# Reshaping a helical minibinder against the nuclease YajD

The surface this binder covers on YajD, a putative HNH nuclease from Clostridium, runs along one face of a helix and onto the neighbouring loops. It mixes aliphatic and aromatic side chains with polar groups and exposed backbone. The binder, 67 residues long, meets it with two helices.

Target sequence: MPKQICKYIGCNQLINKGEVYCKKHKVKMEERMKANYKFYDYNRKDSKEWKFYKTKWWEQLRVNVLLAYNYIDVYVYYIENRIAKANTVHHIIPIKDDWDKRDDIENLFPLSESTHKKIHELYENDKAKTQALLIELLEKFRNGVPPTKAPPP

Starting binder: MSKKEELEKKADELFEEIEKSGKKAKKKWKEAGLDEEVLEEIQEEFYQDNMKNFDKIIALQEKAAKQ

This is the structural model for those sequences.
Amino acid sequence: MPKQICKYIGCNQLINKGEVYCKKHKVKMEERMKANYKFYDYNRKDSKEWKFYKTKWWEQLRVNVLLAYNYIDVYVYYIENRIAKANTVHHIIPIKDDWDKRDDIENLFPLSESTHKKIHELYENDKAKTQALLIELLEKFRNGVPPTKAPPP
Amino acid sequence: MSKKEELEKKADELFEEIEKSGKKAKKKWKEAGLDEEVLEEIQEEFYQDNMKNFDKIIALQEKAAKQ
Repeated sequence: MPKQICKYIGCNQLINKGEVYCKKHKVKMEERMKANYKFYDYNRKDSKEWKFYKTKWWEQLRVNVLLAYNYIDVYVYYIENRIAKANTVHHIIPIKDDWDKRDDIENLFPLSESTHKKIHELYENDKAKTQALLIELLEKFRNGVPPTKAPPP
Repeated sequence: MSKKEELEKKADELFEEIEKSGKKAKKKWKEAGLDEEVLEEIQEEFYQDNMKNFDKIIALQEKAAKQ
């Protein structure tokens, strides 16, 4: 039977070619999907966003961004003063809000799944403030600015 | 030097290794241009070279936090 590697970032589990995720990560992705079920339903099948995420171009871009930041969760690095592994890439300005920025490297932020969930919550409280913070953190990282030793608020 | 500081210093040393590996990977990427197959090879090499170091850093940071 042909095998492939689970598509979850950083996972090396071999799976059958007809599957996308290993059992563990399939459950994780299903939980994420259920949390967004009502919002996601009308956009799921045919949206430009959904189609973009399926392209080879997006797959390459995602890997390029992760490599550019050494697979470091840049939010955890500065805000929590610790090293965590990034496993996804977040659009600072969502594709829905500005299609032309979908592949702008400066709009792409490496982070872990848990940080991604936190960022969505922060967007709900103050989207503009959170976006400005993420842009600032990327710029700090690209300029080699180390995190401060101050504990996060 | 406290135990916490020793653990944090060890984590910092491993992080420096990841940074060195990242600079090497980016240099290879620039020299290869935008060849997607070469980029996939560079990404896989970086991941394989550094996965153990990430795990060690996380463990050291967790232990230091409990001091």

At the outset, binder helix 1 sets F15 against target I72, Y77 and I83, and K26 and W29 against the target helix. Helix 2 runs from target K56, past L67 and Y71, to I83 and K85. Every structure and binding outcome here comes from prediction, and none from experiment. Replacements are always in the binder, and each mutant is compared with its parent, the best design so far.

## Y47K

The modeled complex suggests that Y47K tightens binding. The tyrosine, on helix 2, only grazes target K85, whereas the lysine lies against target Y71 in a shifted pose. Lysine's long hydrocarbon stem plausibly suits that aromatic ring. This mutant becomes the parent.

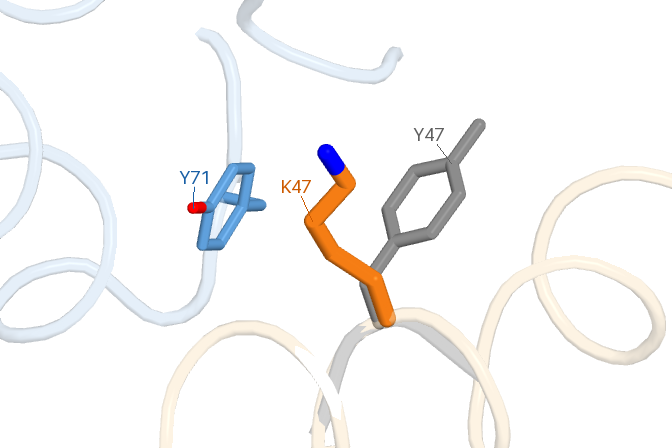
Y47K beside target Y71, with the old binder laid onto the new pose, the old side chain gray, the new one orange and target residues blue. Each close-up shows one of several predicted models, with close polar atoms joined by dashes; the text follows the consensus of the predictions, so the two can differ.

## E19F/N50A/K56R

As for E19F/N50A/K56R, the binder is predicted to end up binding far worse. In the parent, E19 on helix 1 brushes target N70, while the binder's N50 and K56 on helix 2 have no lasting partner. The mutant cannot be placed reliably, and such sparse contacts do not explain why.

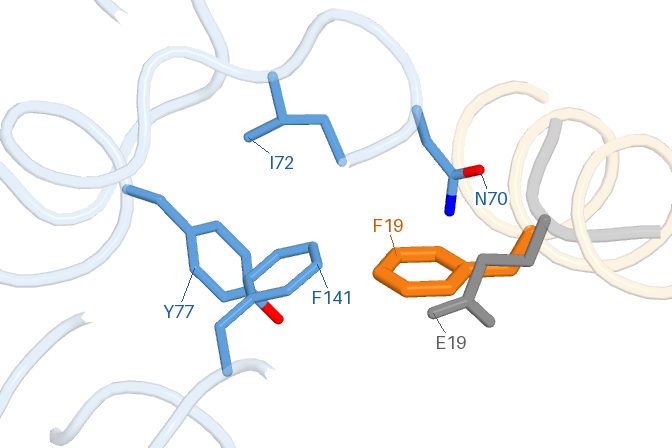
E19F with target N70, I72, Y77 and F141.

## F15V/E36Y/M51W

Swapping in F15V/E36Y/M51W is expected to leave a much weaker binder. No credible complex emerges. Valine may be too short to replace F15 against target I72, Y77 and I83. On helix 2, bulky rings also displace E36 from target Q60 and M51 from target K85, so the blame cannot be assigned.

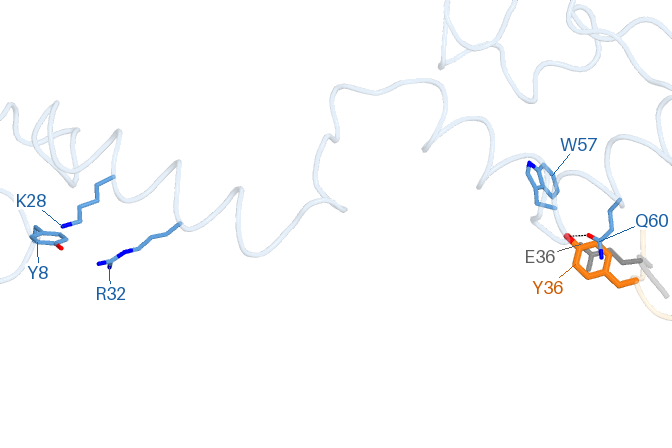
E36Y with target R32, W57 and Q60.

## F15L/E19F/F54L

With F15L/E19F/F54L, the modeled association improves. L15 keeps target Y77 and I83 but releases I72, and L54 on helix 2 keeps target Y71 and K85 but releases I72 and I83. F19 now covers I72 and also meets target N70 and F141.

Binder K26 loses its hydrogen bond to target N70, but N50 bonds to that residue's backbone, I18 settles against it, and M51 reaches target Y71. The hydrophobic bulk seems better distributed, though no one replacement can claim the gain. Evidently E19F is tolerable in this company. All three carry forward.

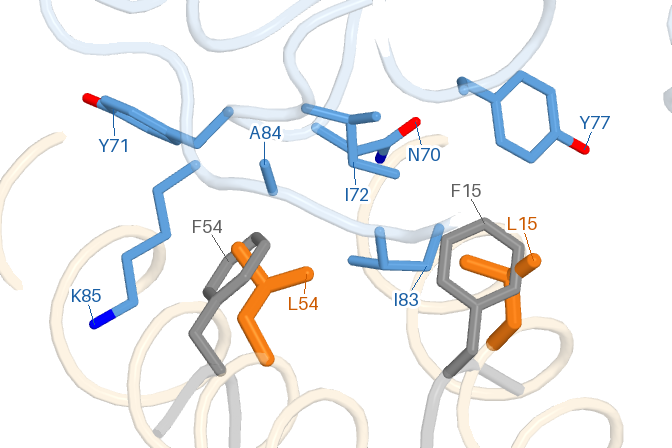
F54L and F15L with target Y71, I72, Y77, I83 and K85.

## F19Y/F46L/K47I

The model suggests that F19Y/F46L/K47I leaves binding about the same. Y19 retains only target N70, losing I72 and F141. On helix 2, L46 keeps target L67 but gives up N70 and Y71, while I47 touches both L67 and Y71. Binder N50 loses its hydrogen bond. The added contact at 47 may offset these losses, but the parent stays.

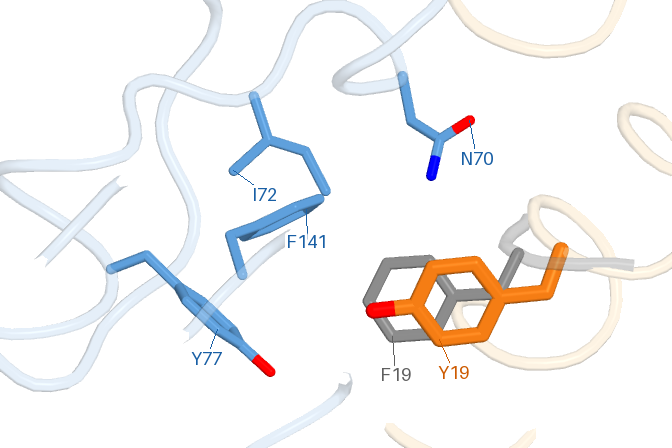
F19Y with target N70, I72, Y77 and F141.

## I18V

As for I18V, the binder ends up binding better in the prediction. Isoleucine on helix 1 already rests against target N70. Valine keeps that contact and adds a hydrogen bond through its own backbone, while binder L54 regains target I72. Trimming a methyl group may let the helices seat more snugly. I18V joins the parent.

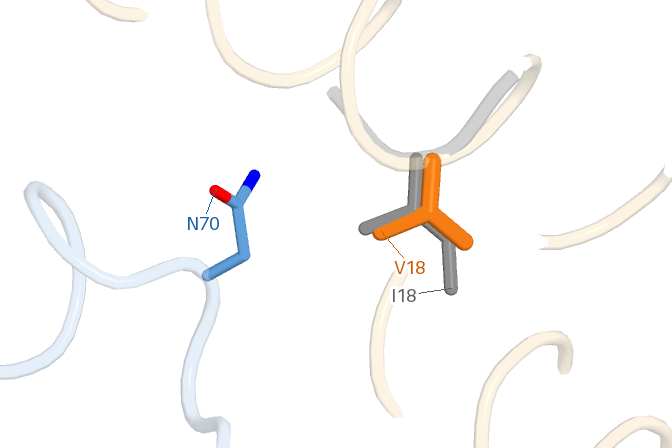
I18V beside target N70.

## F19P/Q43E/Q61E

Swapping in F19P/Q43E/Q61E is predicted to weaken the binder greatly. The model finds no dependable arrangement. Proline removes the ring that meets target N70, I72 and F141, and may distort helix 1. On helix 2, charges replace Q43 beside target V63 and Q61, which hydrogen-bonds to the target I83 backbone. Glutamate cannot donate such a bond. Any of these could contribute.

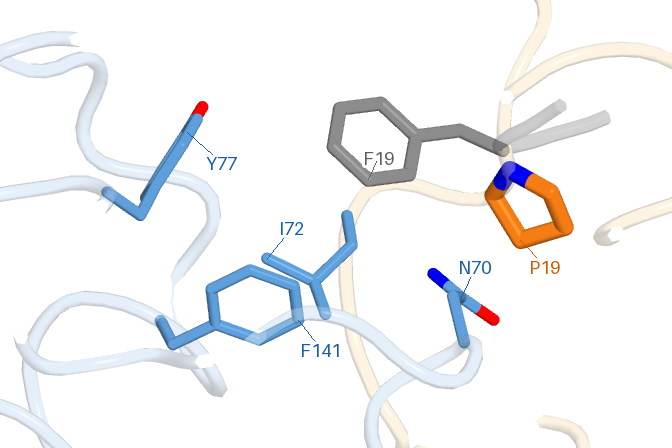
F19P with target N70, I72, Y77 and F141.

## L54A

With L54A, the computed association deteriorates sharply. The leucine sits among target Y71, I72 and K85, and with alanine there is no convincing complex. This lone replacement probably leaves a hollow in the middle of the interface. Both phenylalanine and leucine support a complex here, but a methyl group appears insufficient.

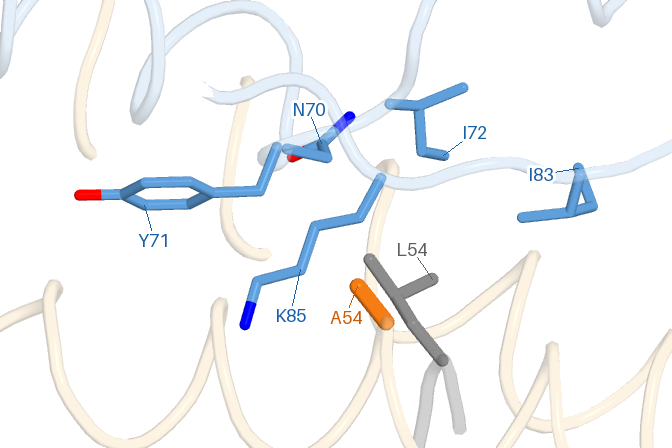
L54A with target Y71, I72, I83 and K85.

## F46H/K47R/M51Y

The modeled complex suggests that F46H/K47R/M51Y loosens binding. All three helix 2 positions keep their target partners: L67 and Y71 for H46, Y71 for R47, and Y71 and K85 for Y51. The tyrosine even adds a hydrogen bond to the target A86 backbone. The contacts do not explain the loss, although polar histidine may suit L67 less well than phenylalanine.

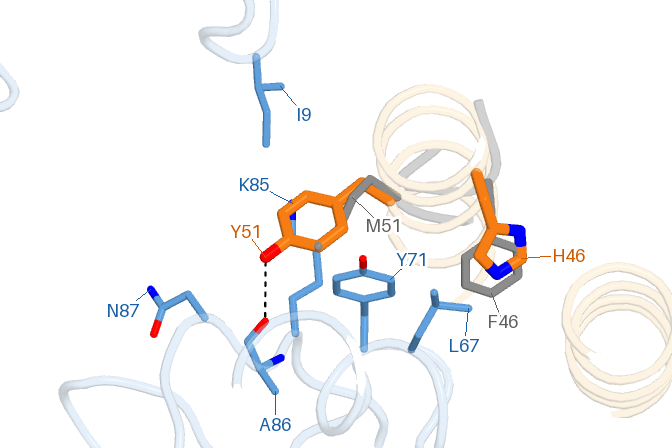
M51Y and F46H with target L67, Y71, K85 and A86, the old binder laid onto the new pose.

## E36K/K47G/I58E

As for E36K/K47G/I58E, the predicted binding ends up worse. Reversing the charge at 36 breaks a salt bridge with target K56 and leaves a glancing contact with Q60. Glycine at 47 all but loses target Y71. Further along helix 2, E58 trades isoleucine's hold on target I83 and K85 for A84. Binder V18 also loses its backbone hydrogen bond, so several losses probably add up.

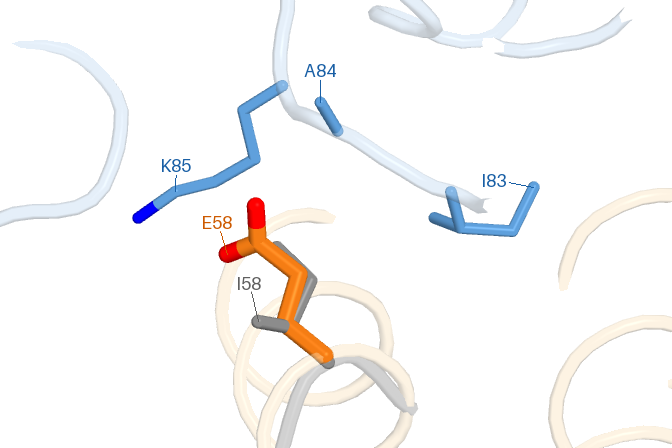
I58E with target I83, A84 and K85, the old binder laid onto the new pose.

## I58F

Swapping in I58F is expected to make the binder far weaker. Isoleucine fits against target I83 and K85, whereas phenylalanine hardly reaches I83 and loses K85. Both side chains are hydrophobic, so shape is the likely issue: a rigid ring seems unable to follow the surface that the compact, branched chain covers.

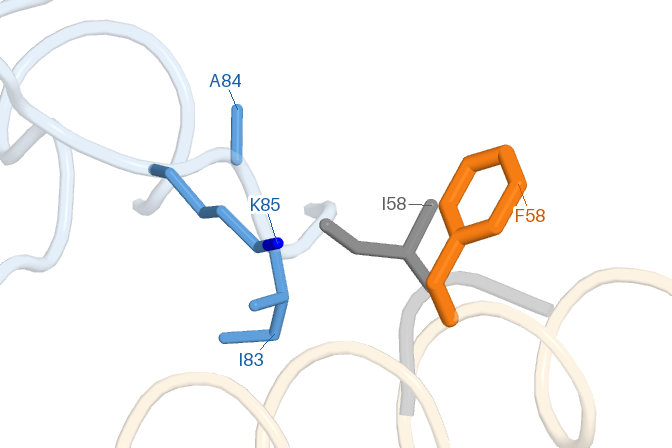
I58F with target I83, A84 and K85.

## K26L/F46H/Q61R

With K26L/F46H/Q61R, the association seems to deteriorate in the model. The pose moves. L26 stays against target A68 but cannot make lysine's hydrogen bond to its backbone. H46 loses target Y71 and only skims L67. R61 gives up target R82 and the backbone bond to I83, perhaps repelled by the target arginine. Their separate costs are unknown.

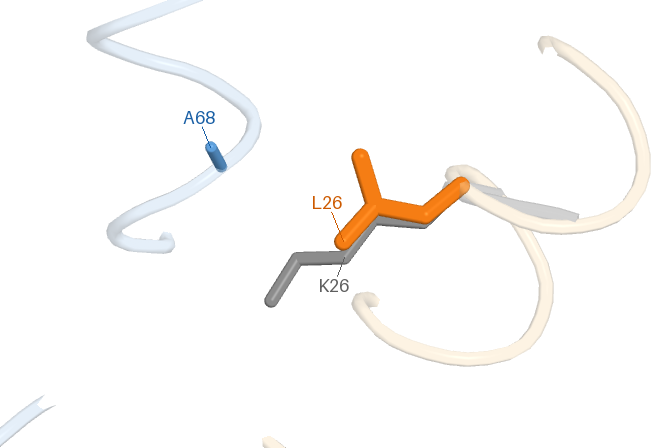
K26L beside target A68, the old binder laid onto the new pose.

## V18L/G22Q/K26F

The model suggests that V18L/G22Q/K26F loosens binding severely. L18 preserves valine's interactions with target N70. Q22 reaches target F141 where glycine only brushed N70, and F26 leaves target A68 for Y69 and R142.

In the altered pose, binder A25 and W29 find new partners on the target helix, but F19 loses target N70 and I72, and W29 loses L67. The added bulk along helix 1 probably pushes it out of position.

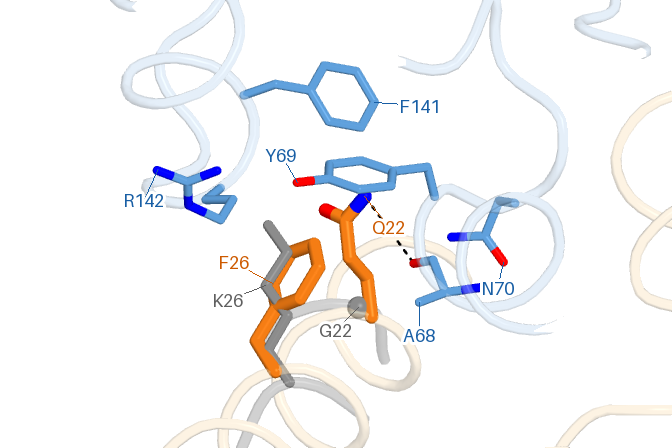
K26F and G22Q with target A68, Y69, N70, F141 and R142, the old binder laid onto the new pose.

## V18I/E36Q/Q61W

As for V18I/E36Q/Q61W, the binder is predicted to bind far worse. I18 keeps the backbone hydrogen bond to target N70, so that bond does not require valine. Neutral Q36 forfeits the salt bridge and only grazes target K56 and Q60. W61 abandons target R82 and I83, and binder I58 loses I83 too. Loosening both ends of the helix 2 contact is a plausible cause.

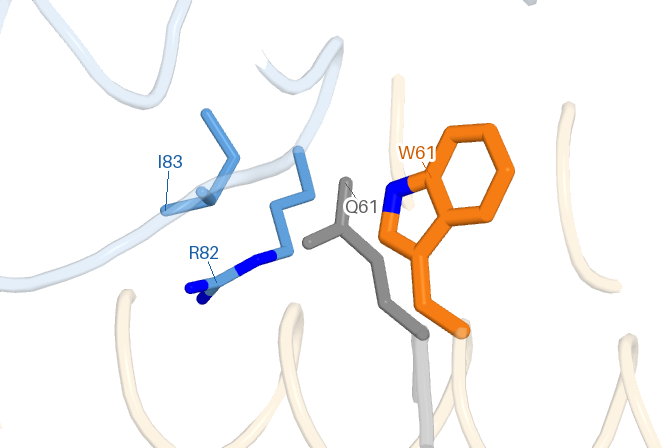
Q61W with target R82 and I83.

## L15I/F19Y/I57V

Swapping in L15I/F19Y/I57V gives a much weaker binder in the prediction. I15 and, on helix 2, V57 still touch target I83. The pose changes, however, and Y19 leaves target N70, I72 and F141 to hydrogen-bond with the G144 backbone. Its hydroxyl may favor a more polar setting, but F19Y also appeared in a neutral mutant, so it cannot simply take the blame.

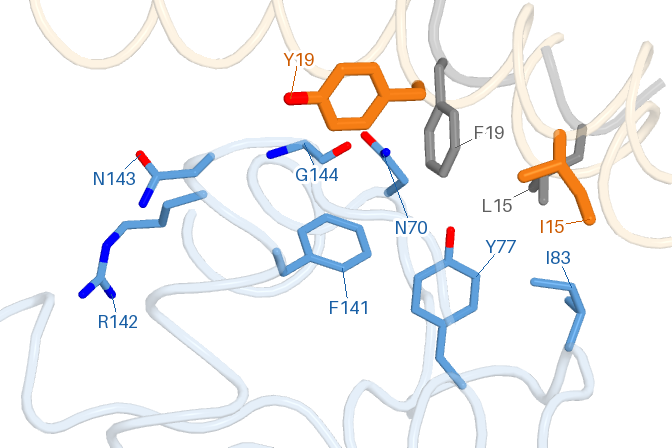
F19Y and L15I with target N70, I83, F141 and G144.

## K47N

With K47N, the modeled association deteriorates. Asparagine still touches target Y71 and even adds a hydrogen bond to it. The likely cost is lysine's hydrocarbon stem, which a short amide cannot imitate. That reading fits isoleucine's presence in a neutral mutant: nonpolar cover for this ring may matter more than a hydrogen bond.

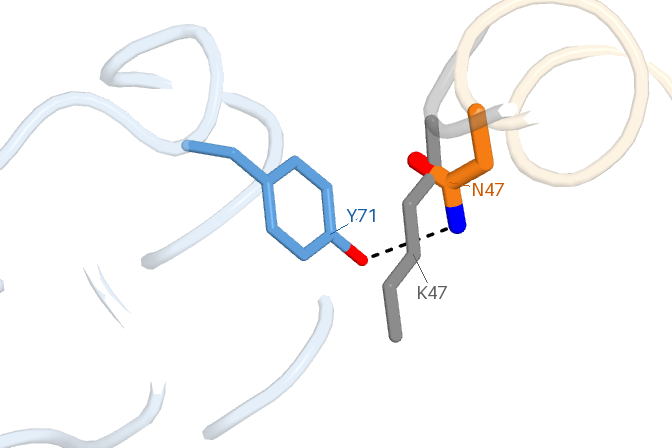
K47N beside target Y71, the old binder laid onto the new pose.

## F46K/K47R/D55R

The model suggests that F46K/K47R/D55R loosens binding drastically. No trustworthy complex forms. K46 puts a charge where phenylalanine lay against target L67 and Y71, and R47 changes another partner of Y71. Also on helix 2, D55R replaces a salt bridge to target K85 with a like charge. Repulsion and lost hydrophobic contact could both contribute.

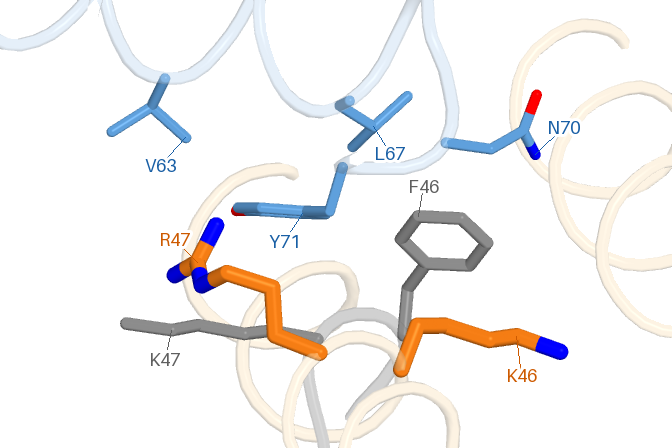
K47R and F46K with target V63, L67, N70 and Y71, the mutant laid onto the parent's pose.

## K26L/W29I/L39I

As for K26L/W29I/L39I, the binder ends up with better predicted binding. L26 gives up lysine's contact and hydrogen bond with target A68 and moves onto L67. I29 keeps L67 but vacates target N64, which now hydrogen-bonds to binder Q43. Position 39, on helix 2, makes no persistent contact before or after.

Aliphatic side chains gathered around L67 may explain the gain. K26L also appeared in a mutant predicted to be weaker, so the credit belongs to the combination. All three are kept.

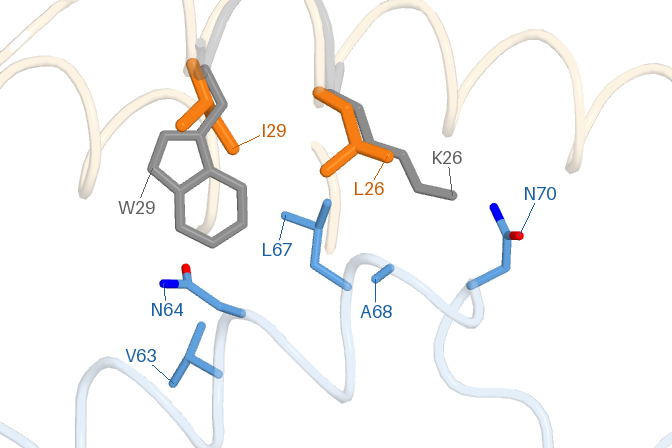
W29I and K26L with target V63, N64, L67 and A68.

## The resulting design

The best design carries F15L/I18V/E19F/K26L/W29I/L39I/Y47K/F54L. It is predicted to bind far better than the starting binder, with a confidently modeled interface.

Final binder: MSKKEELEKKADELLEEVFKSGKKALKKIKEAGLDEEVIEEIQEEFKQDNMKNLDKIIALQEKAAKQ

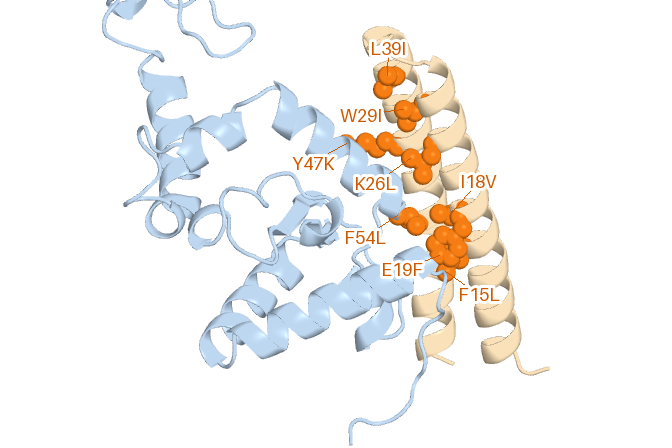
The final complex, with the target pale blue, the binder pale orange and side chains that differ from the start as orange spheres.

## What this target wants

The predictions favor well-fitted hydrophobic side chains around target L67, Y71 and I83. Binder L26, I29 and F46 surround L67. F46, M51, L54 and the stem of K47 cover Y71, while L15, I57 and I58 meet I83. Beside target N70, they favor a small valine at 18 and phenylalanine at 19, which also reaches target F141. Single replacements give the firmest evidence, supporting valine at 18, lysine at 47, a substantial hydrophobe at 54 and isoleucine at 58.

Polar contacts frame this patch. Binder E36 and D55 pair with target K56 and K85, Q43 bonds to target N64, and N50 and Q61 bond to the target backbone at N70 and I83. These look worth preserving, although they were only altered in combinations.

The predictions disfavor alanine at 54, phenylalanine at 58 and asparagine at 47. Less directly, they argue against polar residues at 46, positive charges facing the target's lysines, and proline or crowding along helix 1. On this surface, an extra hydrogen bond does not by itself promise better predicted binding.